An antibody Fv against an archaeal tRNA methyltransferase

The binder covered a mixed surface of helices, strands and loops on tRNA (pseudouridine(54)-N(1))-methyltransferase from Archaea. This surface took in both ends of the target chain and presented charged side chains alongside hydrophobic ones. Nothing was tested at the bench, and all structures and effects on binding were computed predictions.

The target sequence was: MRAFLVIGHKFKGEINLNDLPGSGRIDVIARCINAAIFLSHNIRRDVLFFAYFPQINARLRIDSSQVKYLNPDERSTAALIRNAILKLGESEIKSSPGFYIKRASFEEVLNEIAEIGNVYYLREDGKDIRELEFPANASFVLSDSVNMSEDEEKLVDKYADDIVTVGPKIILASHAISIVHNELDRRFP

The starting Fv was: VH: QVQLVQSGGGVVQPRRSLRLSCAASGFTLDVLSMHWVRQAPGKGLEWVAVILGLVNLQYYADSVKGRFTVSRDNSKNTLYLQMNSLRAEDTSVYYCARDARPKNKHRNKPYIFATWGQGTLVTVSS VL: QPVLTQPPSASGSPGQRVTISCSGSSSRGIGSYPNWYQQLPGTAPKLLIYSNNLRPSGVPDRFSGSKSGTSASLAISGLQSEDEAVYYCAAPDGSQNFAVVFGGGTKLTVL

A model of the two together, with the target as the first chain:
Amino acid sequence: MRAFLVIGHKFKGEINLNDLPGSGRIDVIARCINAAIFLSHNIRRDVLFFAYFPQINARLRIDSSQVKYLNPDERSTAALIRNAILKLGESEIKSSPGFYIKRASFEEVLNEIAEIGNVYYLREDGKDIRELEFPANASFVLSDSVNMSEDEEKLVDKYADDIVTVGPKIILASHAISIVHNELDRRFP
Amino acid sequence: QVQLVQSGGGVVQPRRSLRLSCAASGFTLDVLSMHWVRQAPGKGLEWVAVILGLVNLQYYADSVKGRFTVSRDNSKNTLYLQMNSLRAEDTSVYYCARDARPKNKHRNKPYIFATWGQGTLVTVSS
Amino acid sequence: QPVLTQPPSASGSPGQRVTISCSGSSSRGIGSYPNWYQQLPGTAPKLLIYSNNLRPSGVPDRFSGSKSGTSASLAISGLQSEDEAVYYCAAPDGSQNFAVVFGGGTKLTVL
Repeated sequence: MRAFLVIGHKFKGEINLNDLPGSGRIDVIARCINAAIFLSHNIRRDVLFFAYFPQINARLRIDSSQVKYLNPDERSTAALIRNAILKLGESEIKSSPGFYIKRASFEEVLNEIAEIGNVYYLREDGKDIRELEFPANASFVLSDSVNMSEDEEKLVDKYADDIVTVGPKIILASHAISIVHNELDRRFP
Repeated sequence: QVQLVQSGGGVVQPRRSLRLSCAASGFTLDVLSMHWVRQAPGKGLEWVAVILGLVNLQYYADSVKGRFTVSRDNSKNTLYLQMNSLRAEDTSVYYCARDARPKNKHRNKPYIFATWGQGTLVTVSS
Repeated sequence: QPVLTQPPSASGSPGQRVTISCSGSSSRGIGSYPNWYQQLPGTAPKLLIYSNNLRPSGVPDRFSGSKSGTSASLAISGLQSEDEAVYYCAAPDGSQNFAVVFGGGTKLTVL
């Protein structure tokens, strides 16, 4: 099992399907979902994707083993996110096959991904991913294009087993996910 | 203080159903992952199923997938294993086990079975 | 099928040191952290060693674990008659989500 947690800092709960970047950069989250779940002619069945939206205290969980209507384009992915957000409440609700939404604190989401496996915080100043040993079940925490706050980093540090870099360049979160997958695919074929 | 007390075993015919119970005390089931592990007579341990504590997910060994269902009742603090379409090869002592993963960054290891139930014998005889 | 391989038996005299091996297939950089369980006759398994080399409260320091490459070892020093049991190693099965693989078990006899 591979879990990915991406923080969508700018998202405020409203999605215009004709302007995803103007919808609190939900395009970044949609690209991360696609990088986490899609292969060329198939989808991964061993991925749990988490998005946390701090401005609305929302946690989206996507189970790749259950998804049906997910397509690799950003607009259709954002449509499923929008449907999930419309059902946001205190209890977890299944909004479509594999999509689960609830109100949560950031620490509650960190506890969820820690239950899945060892937690790795992706940062440019981390240890090289090629030099680390990973368990079969692993969870990865990424920020969107906005740096994590000091309070967010303190919480992540409380749960992180290690800080990991995927390479020497600052790259898009979706590309970092692809590099994580490639490294783990070589170890767990 | 932390205990798992099992019940619901017995002798059953093939293709019939049986439900095992695992009552927890000293902790709540909705916080930690719970597992079922079985042991055929004179054989080793075989992992059967898991229900996650925080994330609402269940996973099964291929040998039981589609036939067994793990669930919990938080009001009774009790874990269940529903066993349908039973086969002779399902004959085993069934254990419930608590995964006691530490939450801090030095102890975050899944699959640490710190607490086990006493075991429940299920015999499937034709 | 992927398995953790243990010797089926081991023996030693009281006061001696015994080592039980556990080996499995590895992939480069696996994060497998073997656990060890003791099963006394007619009882449920008991956690003996977790995360390779850590002991739960109440487990004597004469029990120790180690790992080298794809192999893990349980060492029992100062062997006592009550150590006669079956010992299992366990690790995550990387081929199935949340699956656990147990070794075949090692029956330890105290002579």

Residues were numbered sequentially along each chain, without an antibody numbering scheme. Each mutant was made from the best design so far, called the template, and compared with it.

In the starting model, the backbone of heavy-chain G53, L54 and V55 in CDR-H2 formed hydrogen bonds with target E115, and heavy-chain Y111 in CDR-H3 bonded to target N137. Light-chain CDR-L3 lay against target M1 and I116, while CDR-L1 reached target R187 and F188.

Light-chain G29→Q, in CDR-L1, was expected to make little difference and was not kept. The glycine backbone had formed a hydrogen bond with target R187, whereas glutamine found no lasting partner. Elsewhere, heavy-chain V55 gained contact with target I116, and heavy-chain R101 stopped resting against target E115.

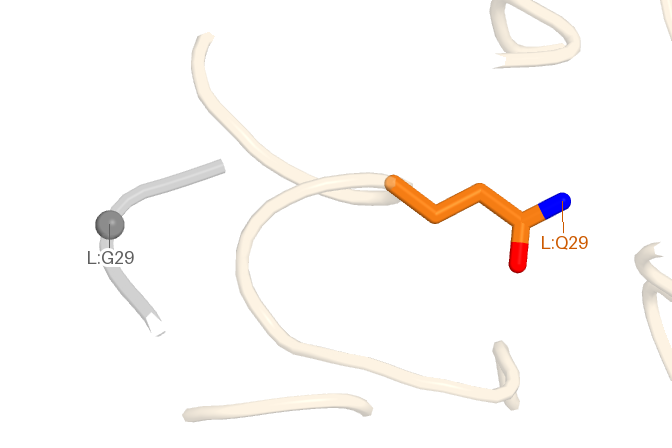
Light-chain G29→Q is overlaid with the old residue in gray and the new in orange, while target residues, blue in close-ups, are too distant to appear. Each close-up shows one of several predicted models, with close polar atoms joined by dashes; the text follows the consensus of the predictions, so the two can differ.

Light-chain G29→Y was predicted to be about neutral too. In a shifted pose, tyrosine replaced the bond to target R187 with hydrogen bonds to the backbone of target F134 and A136, and it lay against F134 and P135. These contacts may simply have offset what was given up, and glycine stayed.

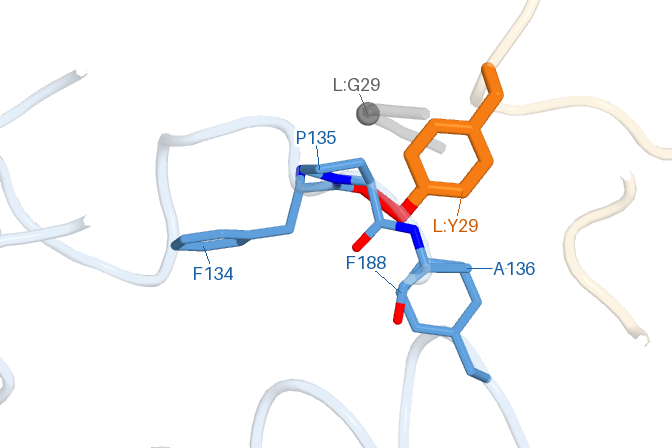
Light-chain G29→Y is overlaid beside target F134, P135, A136 and F188.

Heavy-chain N108→S, in CDR-H3, was expected to help, and this mutant became the template. Asparagine had only grazed target N118 and D161, and serine made no persistent contact. A smaller polar side chain may have let the loop settle more comfortably, but the contacts themselves did not explain the gain.

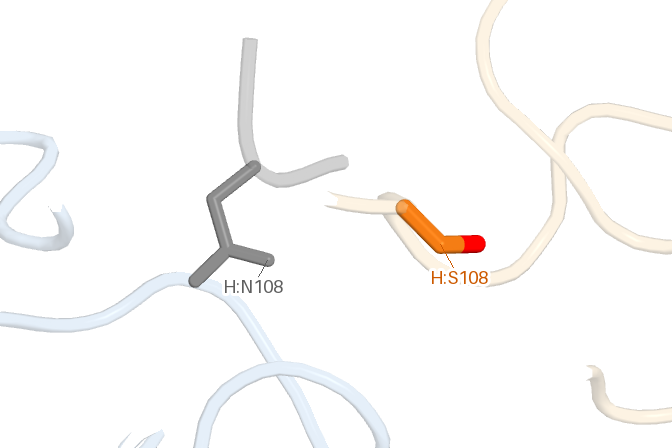
Heavy-chain N108→S is overlaid with no target residue near enough to draw.

Light-chain F98→L, in CDR-L3, was also expected to help and was carried forward alongside heavy-chain S108. Phenylalanine had contacted target M1 and I116. Leucine kept only M1, while heavy-chain L52 came to rest against target E115. The smaller side chain plausibly preserved a hydrophobic match with the methionine while leaving room for the heavy chain to fit against the helix.

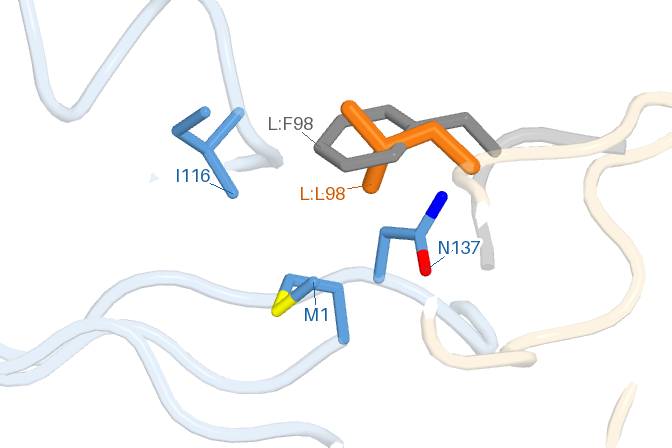
Light-chain F98→L is shown with target M1, I116 and N137.

With heavy-chain R107→K, predicted binding was essentially unchanged, so the template kept arginine. This CDR-H3 arginine had leaned on target Y159 and formed a hydrogen bond with its backbone. Lysine retained the positive charge but neither interaction, which suggested that the contact with Y159 contributed little.

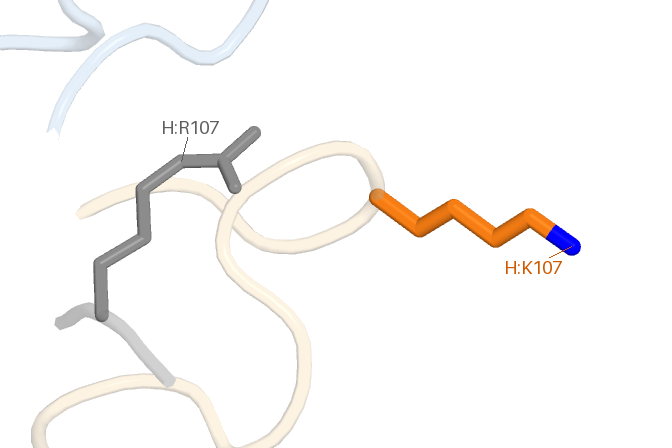
Heavy-chain R107→K is overlaid, with the target out of drawing range.

Heavy-chain P110→Q was expected to hurt badly and was dropped. The CDR-H3 proline had sat against target E115 and G117, where a helix gave way to a loop, and glutamine held no stable contact. The pose moved, heavy-chain S33 lost its hydrogen bond to target E115, and heavy-chain Y111 lost both its bond to the target I116 backbone and its packing against N137. Light-chain L98 met target N137 instead. Because proline restricts the backbone, it probably helped position Y111 as well as providing its own contact surface.

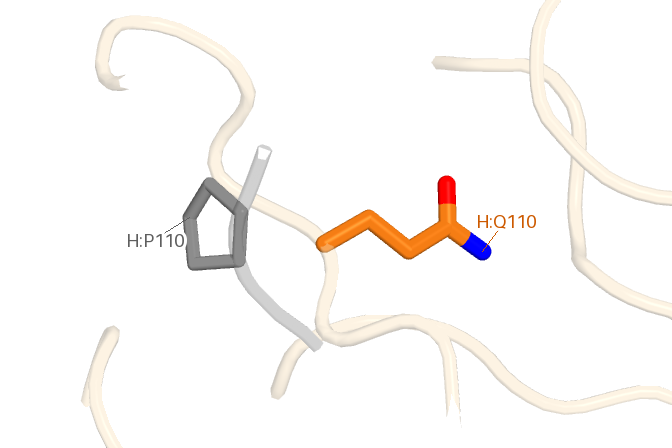
Heavy-chain P110→Q appears as an overlay without nearby target residues.

No real gain or loss was predicted for light-chain R28→N, in CDR-L1, and it was not adopted. Arginine had merely brushed target R187 and F188, while asparagine settled against both and formed a hydrogen bond with the R187 backbone. As at light-chain position 29, closer contact from this loop did not translate into a better design.

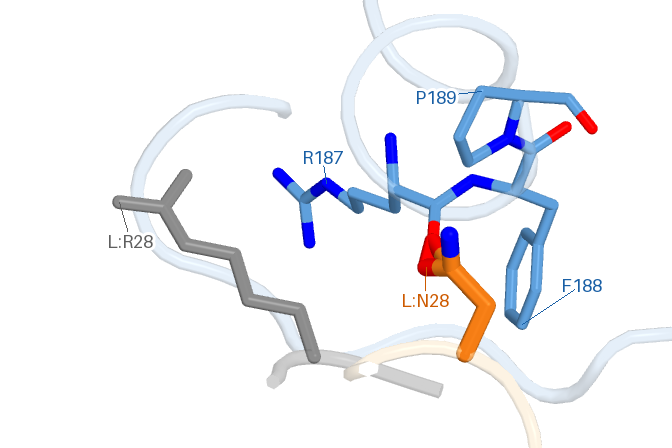
Light-chain R28→N is overlaid next to target R187, F188 and P189.

Light-chain D93→E was expected to hurt a great deal, and aspartate stayed. This CDR-L3 residue had made only glancing contact with target A136, and glutamate made none that persisted. The salt bridge between heavy-chain K109 and target D161 also disappeared. Since the change kept the charge and added just a methylene group, the shorter side chain may have been needed to support the arrangement of the loops.

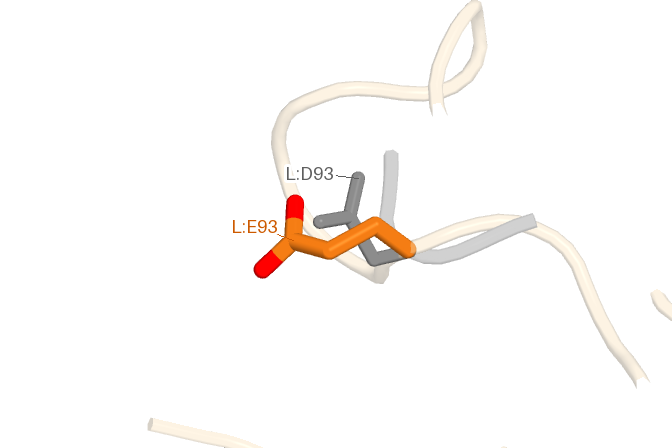
Light-chain D93→E is overlaid with no target residue close enough to show.

Light-chain L98→I was likewise expected to hurt severely and was discarded. Leucine had rested on target M1, but isoleucine lay against target N137 in an altered pose. The hydrogen bonds from heavy-chain S33 to target E115 and from heavy-chain Y111 to the target I116 backbone were lost, and heavy-chain V55 traded target R61 for I116. The two isomers are similarly hydrophobic, so the likely cause was shape, with isoleucine branching closer to the backbone.

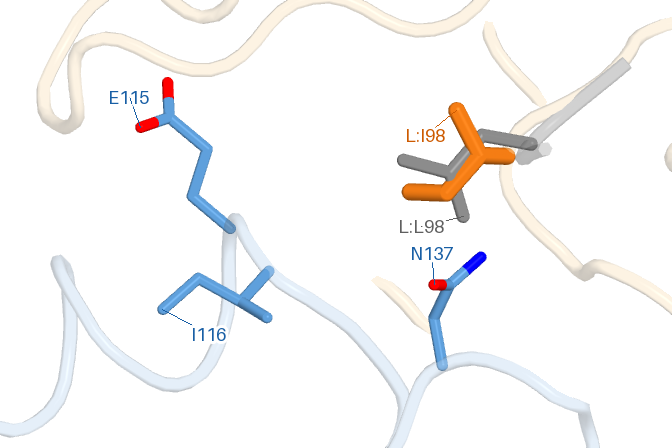
Light-chain L98→I is overlaid near target E115, I116 and N137.

Heavy-chain V55→Q, in CDR-H2, was expected to hurt greatly, leaving the template as it was. Valine had nestled against target R61 and E112 while its backbone bonded to E115. The mutant could not be placed reliably on the target, so its contacts were unknown. A polar amide may have been a poor match for a site close to hydrophobic target L48, F50 and I116.

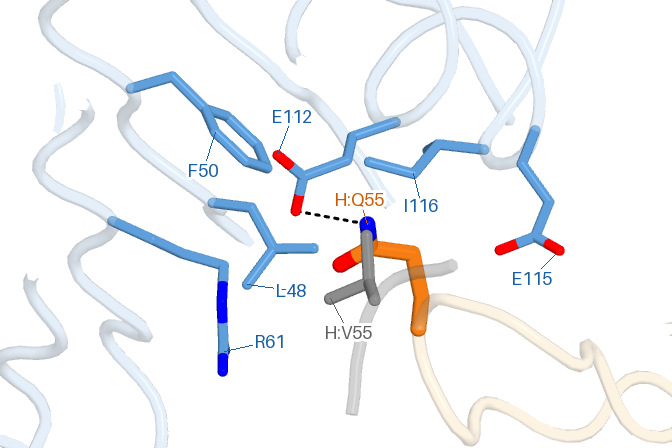
Heavy-chain V55→Q is shown with target L48, F50, R61, E112, E115 and I116.

The light-chain L98→Y mutant was set aside, as the change was expected to hurt substantially. Tyrosine gave up leucine's contact with target M1 and only skimmed N137. The binder shifted, with heavy-chain S33 losing its bond to target E115 and heavy-chain Y111 losing its bond to the target I116 backbone and its packing against N137. Phenylalanine and leucine had both reached M1, whereas isoleucine and tyrosine had not, suggesting that this position needed a shape and polarity suited to the methionine.

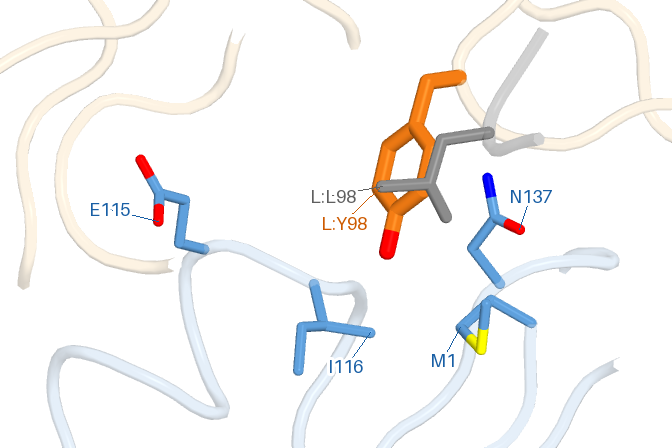
Light-chain L98→Y is shown among target M1, E115, I116 and N137.

In CDR-H1, heavy-chain V31→N was expected to hurt and was not kept. Neither residue contacted the target consistently, yet the pose changed. Heavy-chain V55 moved from target R61 to I116, heavy-chain L57 reached target M1, and light-chain S95 formed a backbone hydrogen bond with target A136. Meanwhile, heavy-chain Y111 again lost its bond to the target I116 backbone and its packing against N137. The effect was presumably indirect, perhaps through the seating of neighbouring loops.

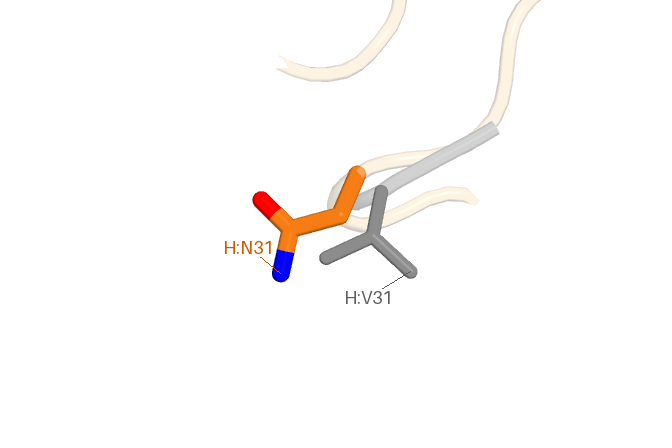
Heavy-chain V31→N is overlaid with no target residue within drawing distance.

Heavy-chain V55→L was expected to help, and it joined heavy-chain S108 and light-chain L98 in the template. Leucine kept the backbone bond to target E115 and the contact with E112, but exchanged target R61 for F50 and I116. Its extra reach probably buried more hydrophobic surface between the strand and the helix. The gain came even though heavy-chain S33 and L52 lost their contacts with target E115 and heavy-chain L57 left target L48.

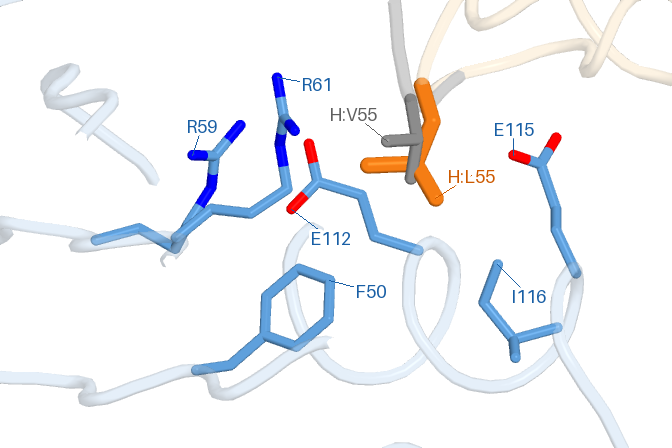
Heavy-chain V55→L is shown with target F50, R59, R61, E112, E115 and I116.

Heavy-chain Y111→P was expected to hurt sharply, so tyrosine was retained. It had both packed against and formed hydrogen bonds with target I116 and N137, using the backbone in the case of I116. Proline maintained none of this, and neighbouring heavy-chain P110 lost contact with target G117. Removing the aromatic ring and its hydrogen bonding was the likely cause, although consecutive prolines may also have distorted CDR-H3.

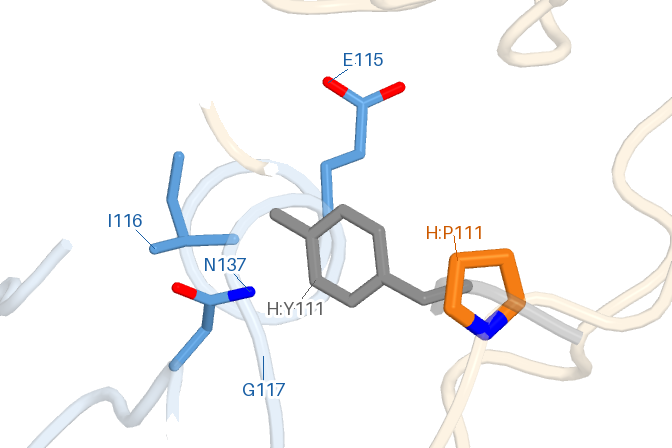
Heavy-chain Y111→P is shown beside target E115, I116, G117 and N137.

Heavy-chain L55→K was rejected because it was expected to hurt badly. Leucine had fitted against target F50, E112 and I116, but the lysine mutant gave no dependable bound structure to compare. Nearby target E112 and E115 might have seemed inviting to a positive charge. Together with the glutamine result, however, this outcome suggested that the site called for a nonpolar side chain.

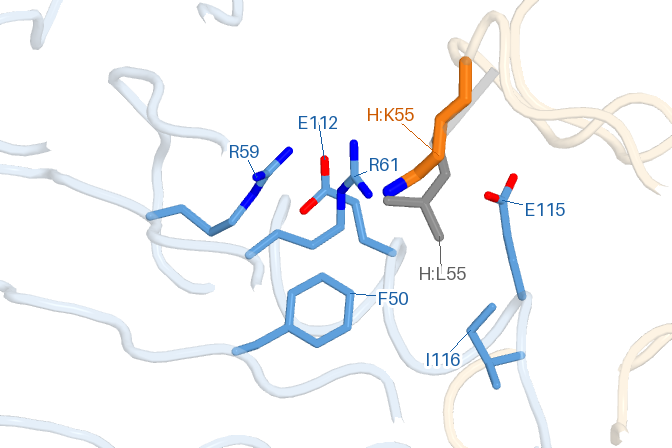
Heavy-chain L55→K is laid onto the template's pose, with target F50, R59, R61, E112, E115 and I116.

Heavy-chain K105→I, in CDR-H3, was expected to hurt a great deal and was not carried forward. Lysine had no lasting target contact in the template, and neither did isoleucine in the mutant. The pose nevertheless shifted, and heavy-chain Y111 lost its packing against target I116 and its hydrogen bonds to the I116 backbone and N137. Replacing a flexible, charged residue with a branched hydrophobic one may have changed how the loop presented Y111.

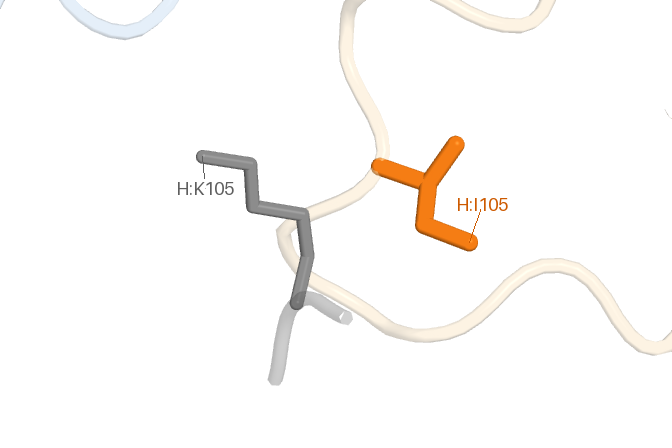
Heavy-chain K105→I is overlaid with no target residue near enough to include.

The best design combined heavy-chain N108→S + light-chain F98→L + heavy-chain V55→L. It was predicted to bind far better than the starting Fv, and its interface was modelled with confidence.

Its sequence was: VH: QVQLVQSGGGVVQPRRSLRLSCAASGFTLDVLSMHWVRQAPGKGLEWVAVILGLLNLQYYADSVKGRFTVSRDNSKNTLYLQMNSLRAEDTSVYYCARDARPKNKHRSKPYIFATWGQGTLVTVSS VL: QPVLTQPPSASGSPGQRVTISCSGSSSRGIGSYPNWYQQLPGTAPKLLIYSNNLRPSGVPDRFSGSKSGTSASLAISGLQSEDEAVYYCAAPDGSQNLAVVFGGGTKLTVL

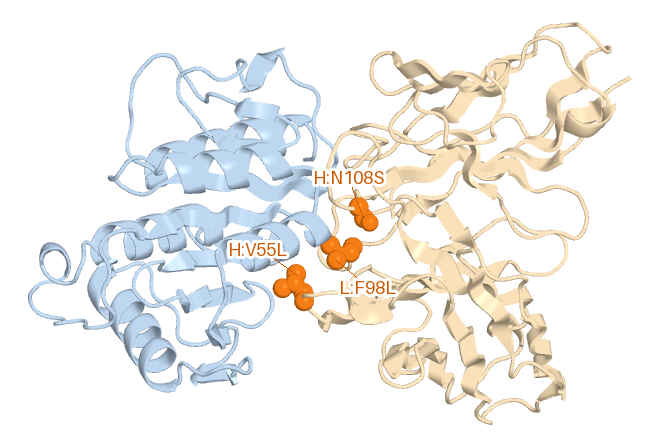
The whole final complex is shown with the target in pale blue, the binder in pale orange and the side chains that differ from the start as orange spheres.

Overall, the predictions favored a binder anchored around the helix end at target E115 and I116. Heavy-chain positions 53 to 55 supplied backbone hydrogen bonds to E115, and position 55 did best with leucine, a nonpolar side chain long enough to reach target F50 and I116. Heavy-chain P110 provided a rigid ring against target E115 and G117, and heavy-chain Y111 provided aromatic packing and hydrogen bonds at target I116 and N137. Among the residues tried, leucine best suited light-chain position 98 against target M1, and the smaller serine was preferred at heavy-chain position 108.

The predictions disfavored polar or charged residues at heavy-chain position 55, isoleucine or tyrosine at light-chain position 98, and changes that loosened heavy-chain Y111. They also favored keeping heavy-chain V31 and K105 and light-chain D93, despite their scant direct contact. Light-chain positions 28 and 29 and heavy-chain position 107 tolerated the changes tried, but added contacts from CDR-L1 brought no predicted benefit.